# Side-chain replacements in a minibinder against hydroxyisourate hydrolase

Target, hydroxyisourate hydrolase from Pseudonocardia: MPLTVEVVDLTHGRPASDVRVGLECSDGSVWTAVAAATTDESGRIDDWGGADGHDRDLRLVIDARRYFAAQGLLSSQADITIAVGPTSPWLVRHVPVLLAPFGYSTYTGLSS

Starting minibinder, 77 residues: SEEEREREKEYRRLMRFVAIALKALESPDEVEFGNGGENTEEKFERIKRSYNEAKEKLIELGVSEEEIERKAREMAQ

Folding the sequences together gives this model.
Amino acid sequence: MPLTVEVVDLTHGRPASDVRVGLECSDGSVWTAVAAATTDESGRIDDWGGADGHDRDLRLVIDARRYFAAQGLLSSQADITIAVGPTSPWLVRHVPVLLAPFGYSTYTGLSS
Amino acid sequence: SEEEREREKEYRRLMRFVAIALKALESPDEVEFGNGGENTEEKFERIKRSYNEAKEKLIELGVSEEEIERKAREMAQ
């Protein structure tokens, strides 16, 4: 089951398309970029080219600043990072992200 | 038609947004926040405002409020 990210834009009440998201993996000491993608017109990413293995220690790095800047809005400068630890291979990994210019929310979307 | 396809896309986009926002509002203990200086109450009020605005757009498309909430809960499972 692929890791699914779904980004919504709280400012405009819609999916957040064209959001750049990096996928990083840890080897226990450093985080290394292993994939990058952008959200589609439904605000989703579900294809990481195979980099999203269930047994990997992963994190998402979301470029919210670029997204809001393209709309002429002030936003925080910090990348958003969301940890996605190893899971059983049969679990659905779904990470919803609710973006606002100066903050974000997420909740656990795992299901069996 | 092109107009019908665009309307269906707008319906699907709004419904997915509403489902994600409603889940956060109804399961506040599961929500994690980060970035920004807003307190927890302000963050939930922002989500609620955006949720209500998106519902109003769906109503303008001809979807009843009862149907919106029913479908949103189904999609959030």

The site lay mostly on target strands, where V8, L10, L98 and Y107 offered a hydrophobic surface. The binder covered it with helices 1 and 2, while a short binder strand and the following loop made backbone hydrogen bonds to target T106, Y104 and F102. All interfaces were computer models, and the effects on binding were predicted from them rather than measured.

Each variant was built on the best design so far, called the parent sequence. All replacements were in the binder.

## The helical face and its rim

I47N replaced a helix 2 isoleucine that rested against target L10 and L98. It was predicted to impair binding severely. No reliable bound arrangement emerged, probably because a polar amide is a poor partner for two leucines.

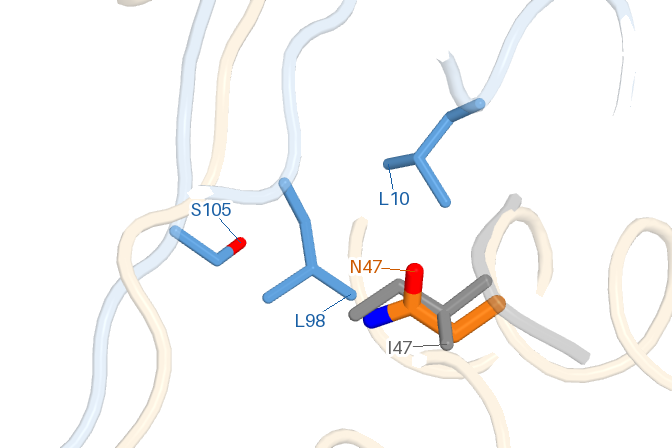
I47N overlaid on the parent pose, with the old side chain gray, the new one orange, and target L10, L98 and S105 blue. Dashes in these pictures mark polar contacts in a single prediction; a bond that most other predictions lack is treated as absent in the text.

F17R was paired with G34A. Binder F17 lay against target V8, L10, G13 and R14, and G34 shared a backbone hydrogen bond with target Y104. The pair was expected to hurt badly, and the binder could not be placed with confidence. A charge on the hydrophobic patch or a methyl crowding the strand could have been responsible.

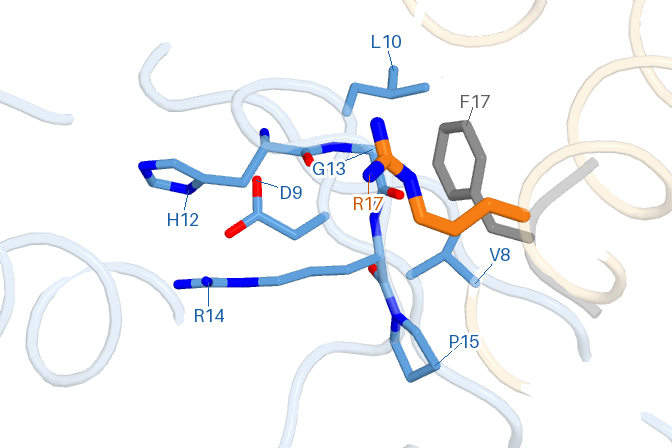
F17R overlaid on the parent pose, near target V8, L10, G13 and R14.

K9R and E30R changed a lysine salt-bridged to target E41 and a loop glutamate that grazed target T106, Y107 and T108. Predicted binding was essentially unchanged, and the parent sequence was kept. R9 had no lasting contact and R30 stayed peripheral, suggesting that the salt bridge mattered little.

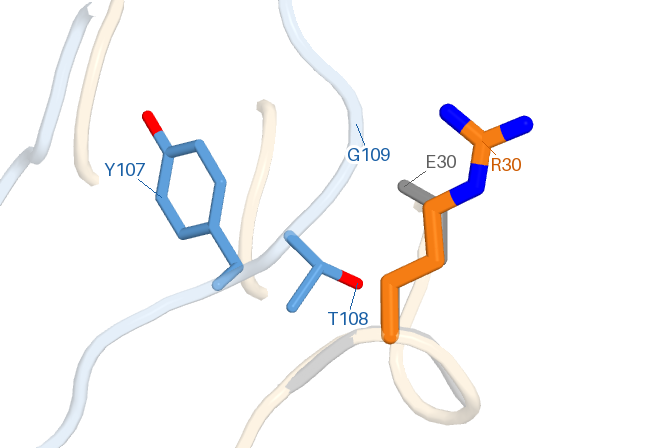
E30R beside target Y107, T108 and G109.

V18L and I20V both fell in helix 1. V18 had no consistent target contact, whereas I20 touched target E6, V8, L98 and Y107. This variant was predicted to improve binding and became the parent sequence. V20 gave up E6 but kept the other contacts, including its backbone hydrogen bond to Y107. Valine may have fitted more easily, or leucine may have favored the helix; the two effects were not separated.

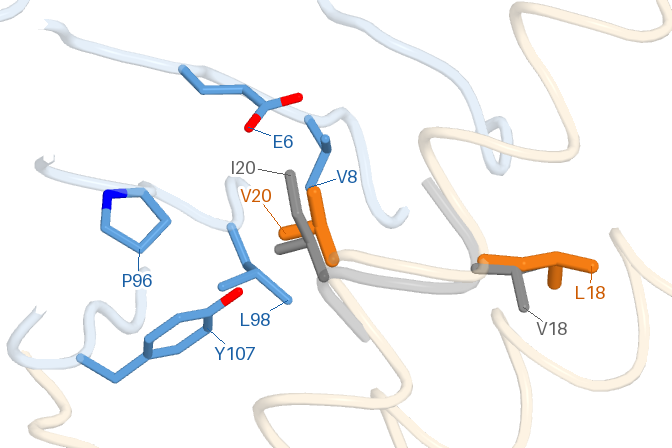
I20V and V18L, with target E6, V8, P96, L98 and Y107.

## Around target Y107 and G13

K9R, K23E and V31T were tried together. Binder K9 now only brushed target E41, while K23 and V31 both leaned on target Y107. The combination was expected to hurt greatly and gave no dependable pose. Since K9R had been tolerated earlier, the loss of nonpolar surface around the tyrosine seemed the likelier cause.

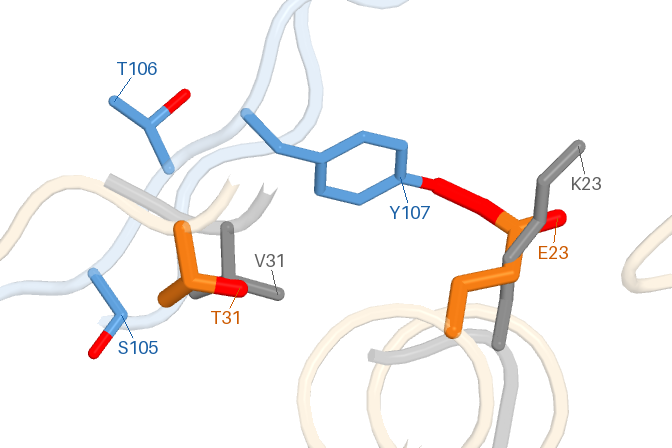
V31T and K23E near target S105, T106 and Y107.

L14E put a carboxylate in helix 1, where the leucine had scarcely reached target G13. The replacement was predicted to impair binding sharply, and the binder's position became uncertain. So slight a contact did not explain the loss; the leucine may have supported the binder's own fold.

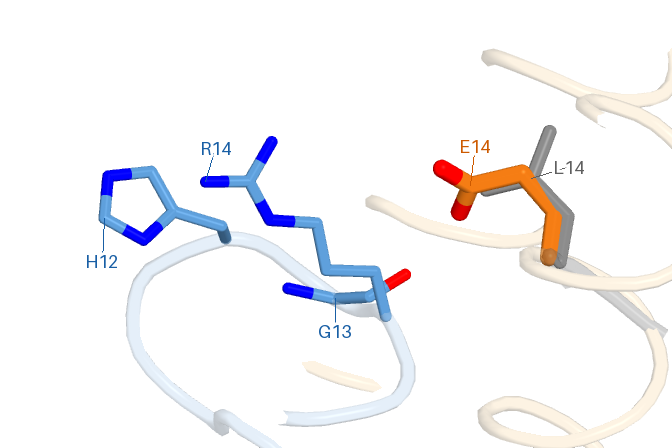
L14E superimposed on the parent pose, beside target H12, G13 and R14.

F17Y added a hydroxyl to the ring seated on target V8, L10, G13 and R14, and E32K reversed a charge where the binder backbone paired with target T106. Together they were expected to hurt severely. No convincing complex formed. The hydroxyl may have lacked room or a partner, although E32K could also have contributed.

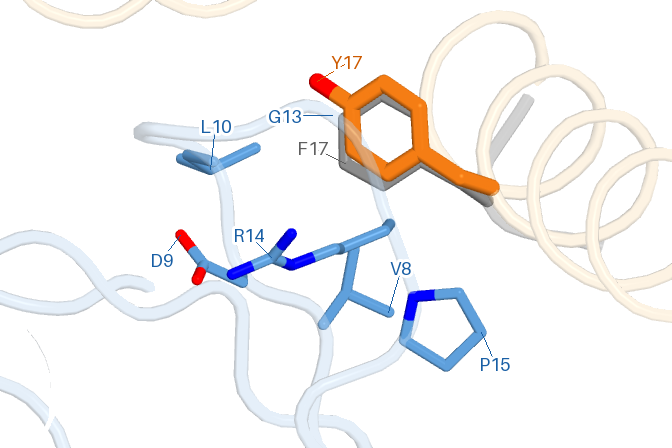
F17Y among target V8, L10, G13 and R14.

F17R removed the ring from the same patch, now alongside N35S, which shortened a loop residue lying against target G103. This variant was predicted to impair binding greatly. Its placement was unresolved, as with the earlier F17R variant, which cast suspicion on the arginine without isolating it.

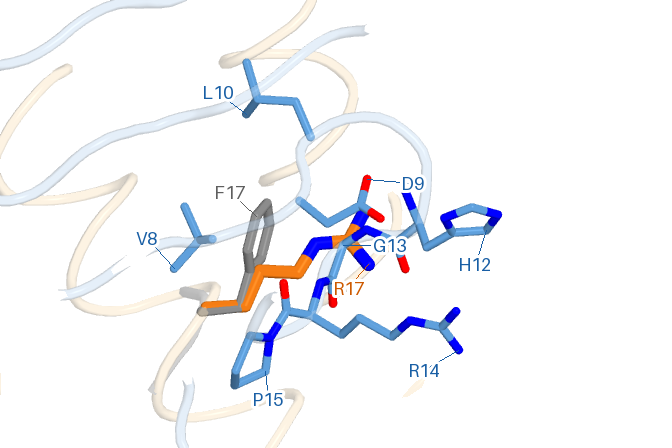
F17R laid onto the parent pose, with target V8, L10, G13 and P15.

In helix 2, K43D changed a lysine with no regular target partner, and A54N enlarged an alanine that just reached target G13. These were expected to hurt substantially, leaving no trustworthy pose. Asparagine might have crowded the target loop, or aspartate might have weakened the helix.

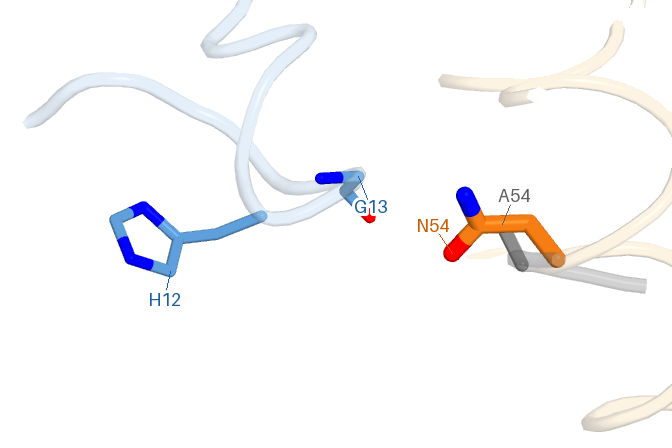
A54N next to target H12 and G13.

Another variant combined K9R, at the faint contact with target E41, F17L, on the patch around target V8 and L10, and N35K, against target G103. Binding was predicted to be heavily impaired, with no settled binding mode. Leucine retained hydrophobicity, so the flat ring's shape may have mattered, though the loop lysine remained a possible cause.

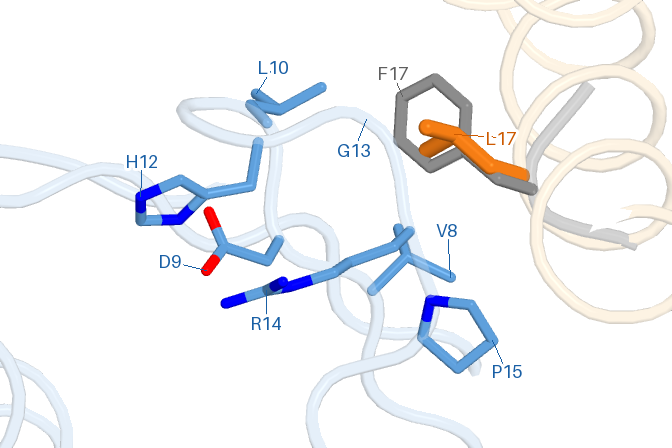
F17L overlaid on the parent pose, near target V8, L10, G13 and R14.

V20A trimmed the side chain touching target V8, L98 and Y107, while A54S added a hydroxyl close to target G13. The two were expected to hurt badly, and docking was unreliable. Alanine was plausibly too small to fill the space that isoleucine or valine had occupied, but a polar residue at binder position 54 may also have been costly.

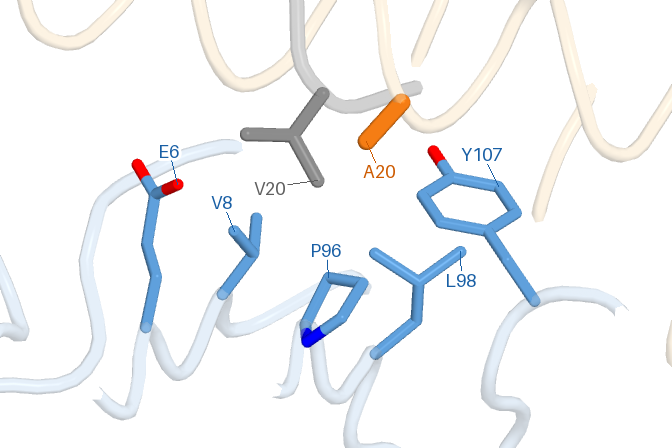
V20A facing target V8, L98 and Y107.

F17Y, F33L and N35D altered the binder's contacts with the target's V8 and L10 patch, S105 and G103, respectively. The set was predicted to impair binding strongly. With no credible pose, the cause could not be assigned, although every variant lacking F17 had fared similarly.

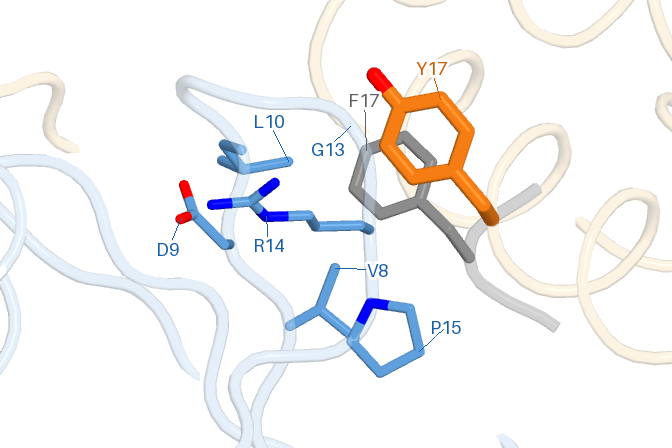
F17Y with target V8, D9, L10, G13, R14 and P15.

A24R placed a long, charged side chain where a helix 1 methyl had met target Y107. This replacement alone was expected to hurt severely. The binder lost its well-defined placement, probably because arginine could not fit where the helix approached the ring.

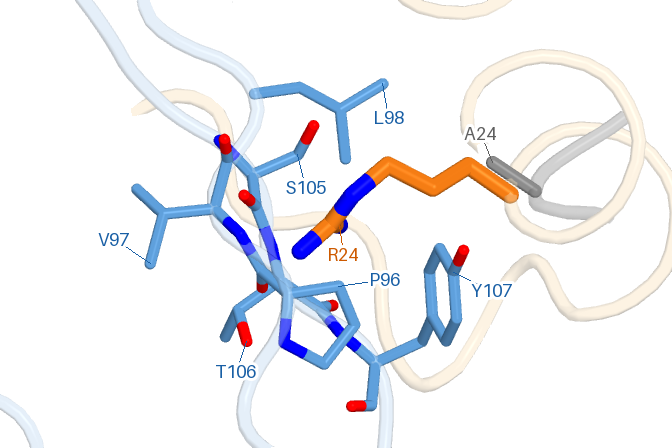
A24R superimposed on the parent pose, near target P96, L98 and Y107.

## The binder loop and the interface edges

N35G removed the loop side chain that had rested on target G103. It was predicted to improve binding and was carried forward. G35 made only glancing contact with target Q77, F102, G103 and Y104. The gain may have come from relieving crowding or strain in the loop.

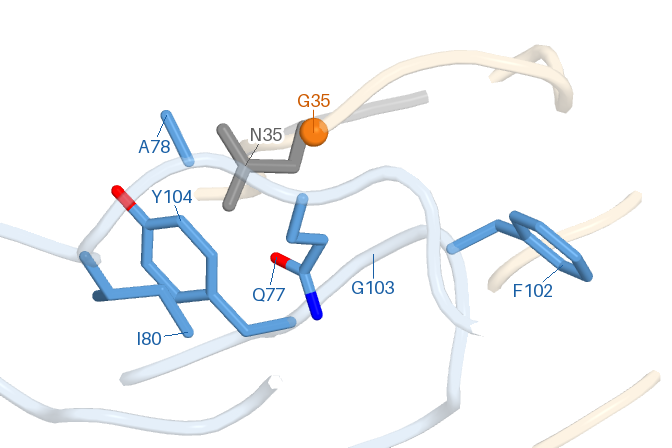
N35G beside target Q77, F102, G103 and Y104.

K9H and K23F exchanged two lysines for rings, the first barely reaching target E41 and the second lying along target Y107. The variant was expected to hurt greatly and was dropped. H9 still grazed E41 and F23 still lay on Y107, so the contacts offered no explanation.

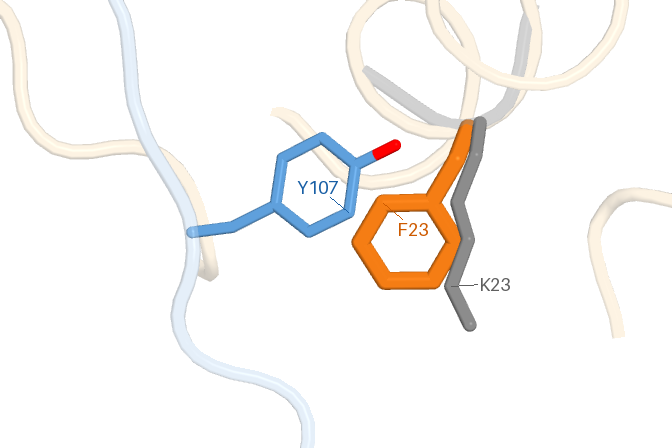
K23F against target Y107.

G35A added a methyl where glycine skimmed target Q77 and F102 through Y104, and K43S shortened a lysine that lacked a stable contact. They were expected neither to help nor to hurt, so the parent sequence stood. A35 settled against target Y104, suggesting that the loop had room for a very small side chain.

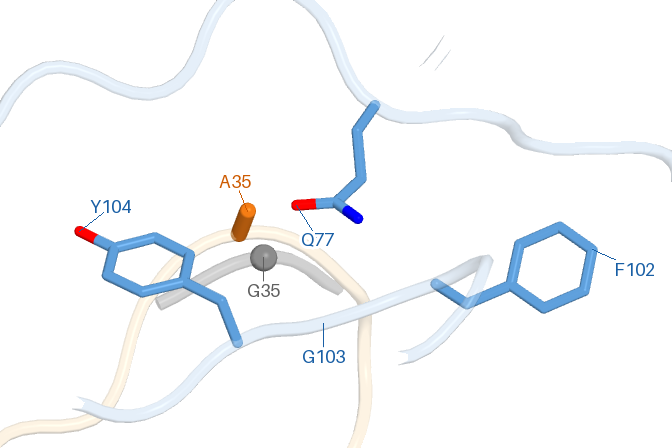
G35A near target Q77, F102, G103 and Y104.

## Helix 2 and the outer surface

E60K in helix 2 and M75Q in helix 3 replaced residues with no persistent target contact. The pair was predicted to improve binding and entered the parent sequence. Neither new residue engaged the target, and binder V20 lost its packing against target Y107. The contacts did not account for the gain, which might have reflected the binder's fold or overall charge.

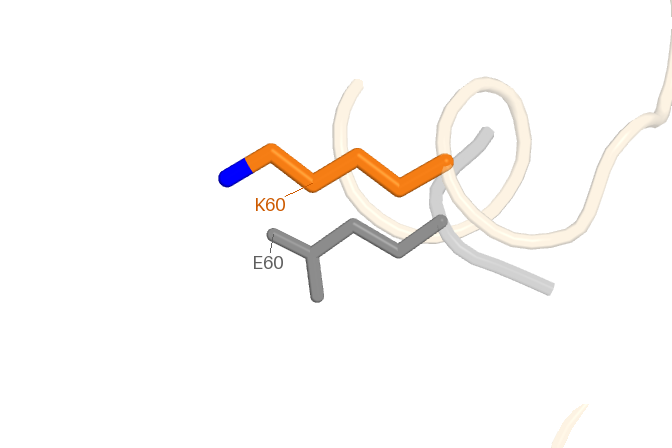
E60K, with no target residue near enough to be drawn.

E30M, K43H and L61M came together. Binder E30 brushed target T106 through T108, K43 now lightly touched target G103, and L61 had no steady partner on the target. The combination was expected to help and was kept. H43 nestled against target Y104 and S105, hydrogen bonding to both the backbone and side chain of S105, while M30 and M61 gained no contacts. In the binder loop, G37 took over from G36 the backbone bond to target F102, and E38 came to rest on target G103. The histidine was the most plausible contributor, but it was never tested alone.

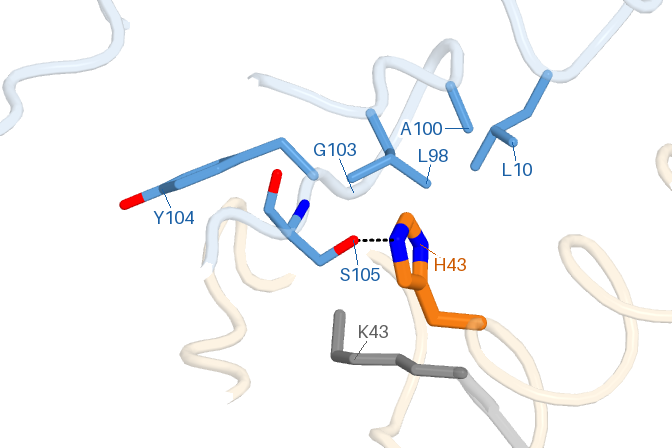
K43H with target L10, L98, A100, G103, Y104 and S105.

## The whole interface

The best design carried V18L, I20V, E30M, N35G, K43H, E60K, L61M and M75Q. Together they were predicted to improve binding greatly over the start, with a confidently modelled interface.

Final sequence: SEEEREREKEYRRLMRFLAVALKALESPDMVEFGGGGENTEEHFERIKRSYNEAKEKLIKMGVSEEEIERKAREQAQ

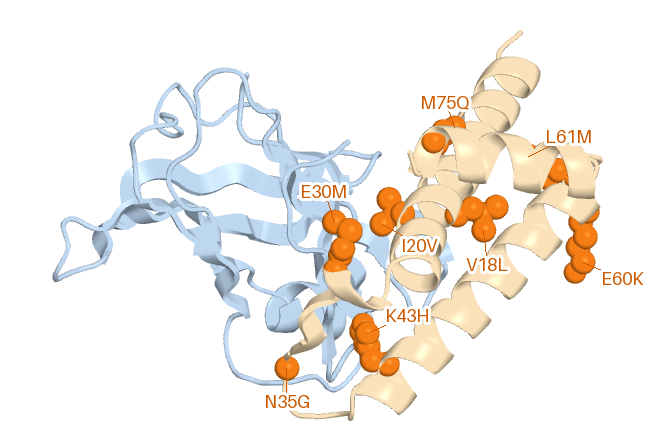
The final complex, with the target pale blue, the binder pale orange and side chains that differ from the start as orange spheres.

The predictions favored hydrophobic cover for target V8, L10 and L98, supplied by binder F17, a medium-sized branched residue such as V20, and I47. Around target Y107 they favored a small A24, flanked by binder K23 and V31. Along target F102 through T106, the preferred binder paired its backbone through E32, G34 and G37, kept position 35 very small, and offered H43 as a hydrogen-bonding partner for target S105.

The clearest things to avoid in the binder were a polar residue at 47, a bulky charged one at 24 and an acid at 14. Replacing F17 or K23, shrinking V20 and making A54 polar were also disfavored, though only ever in combination with other replacements.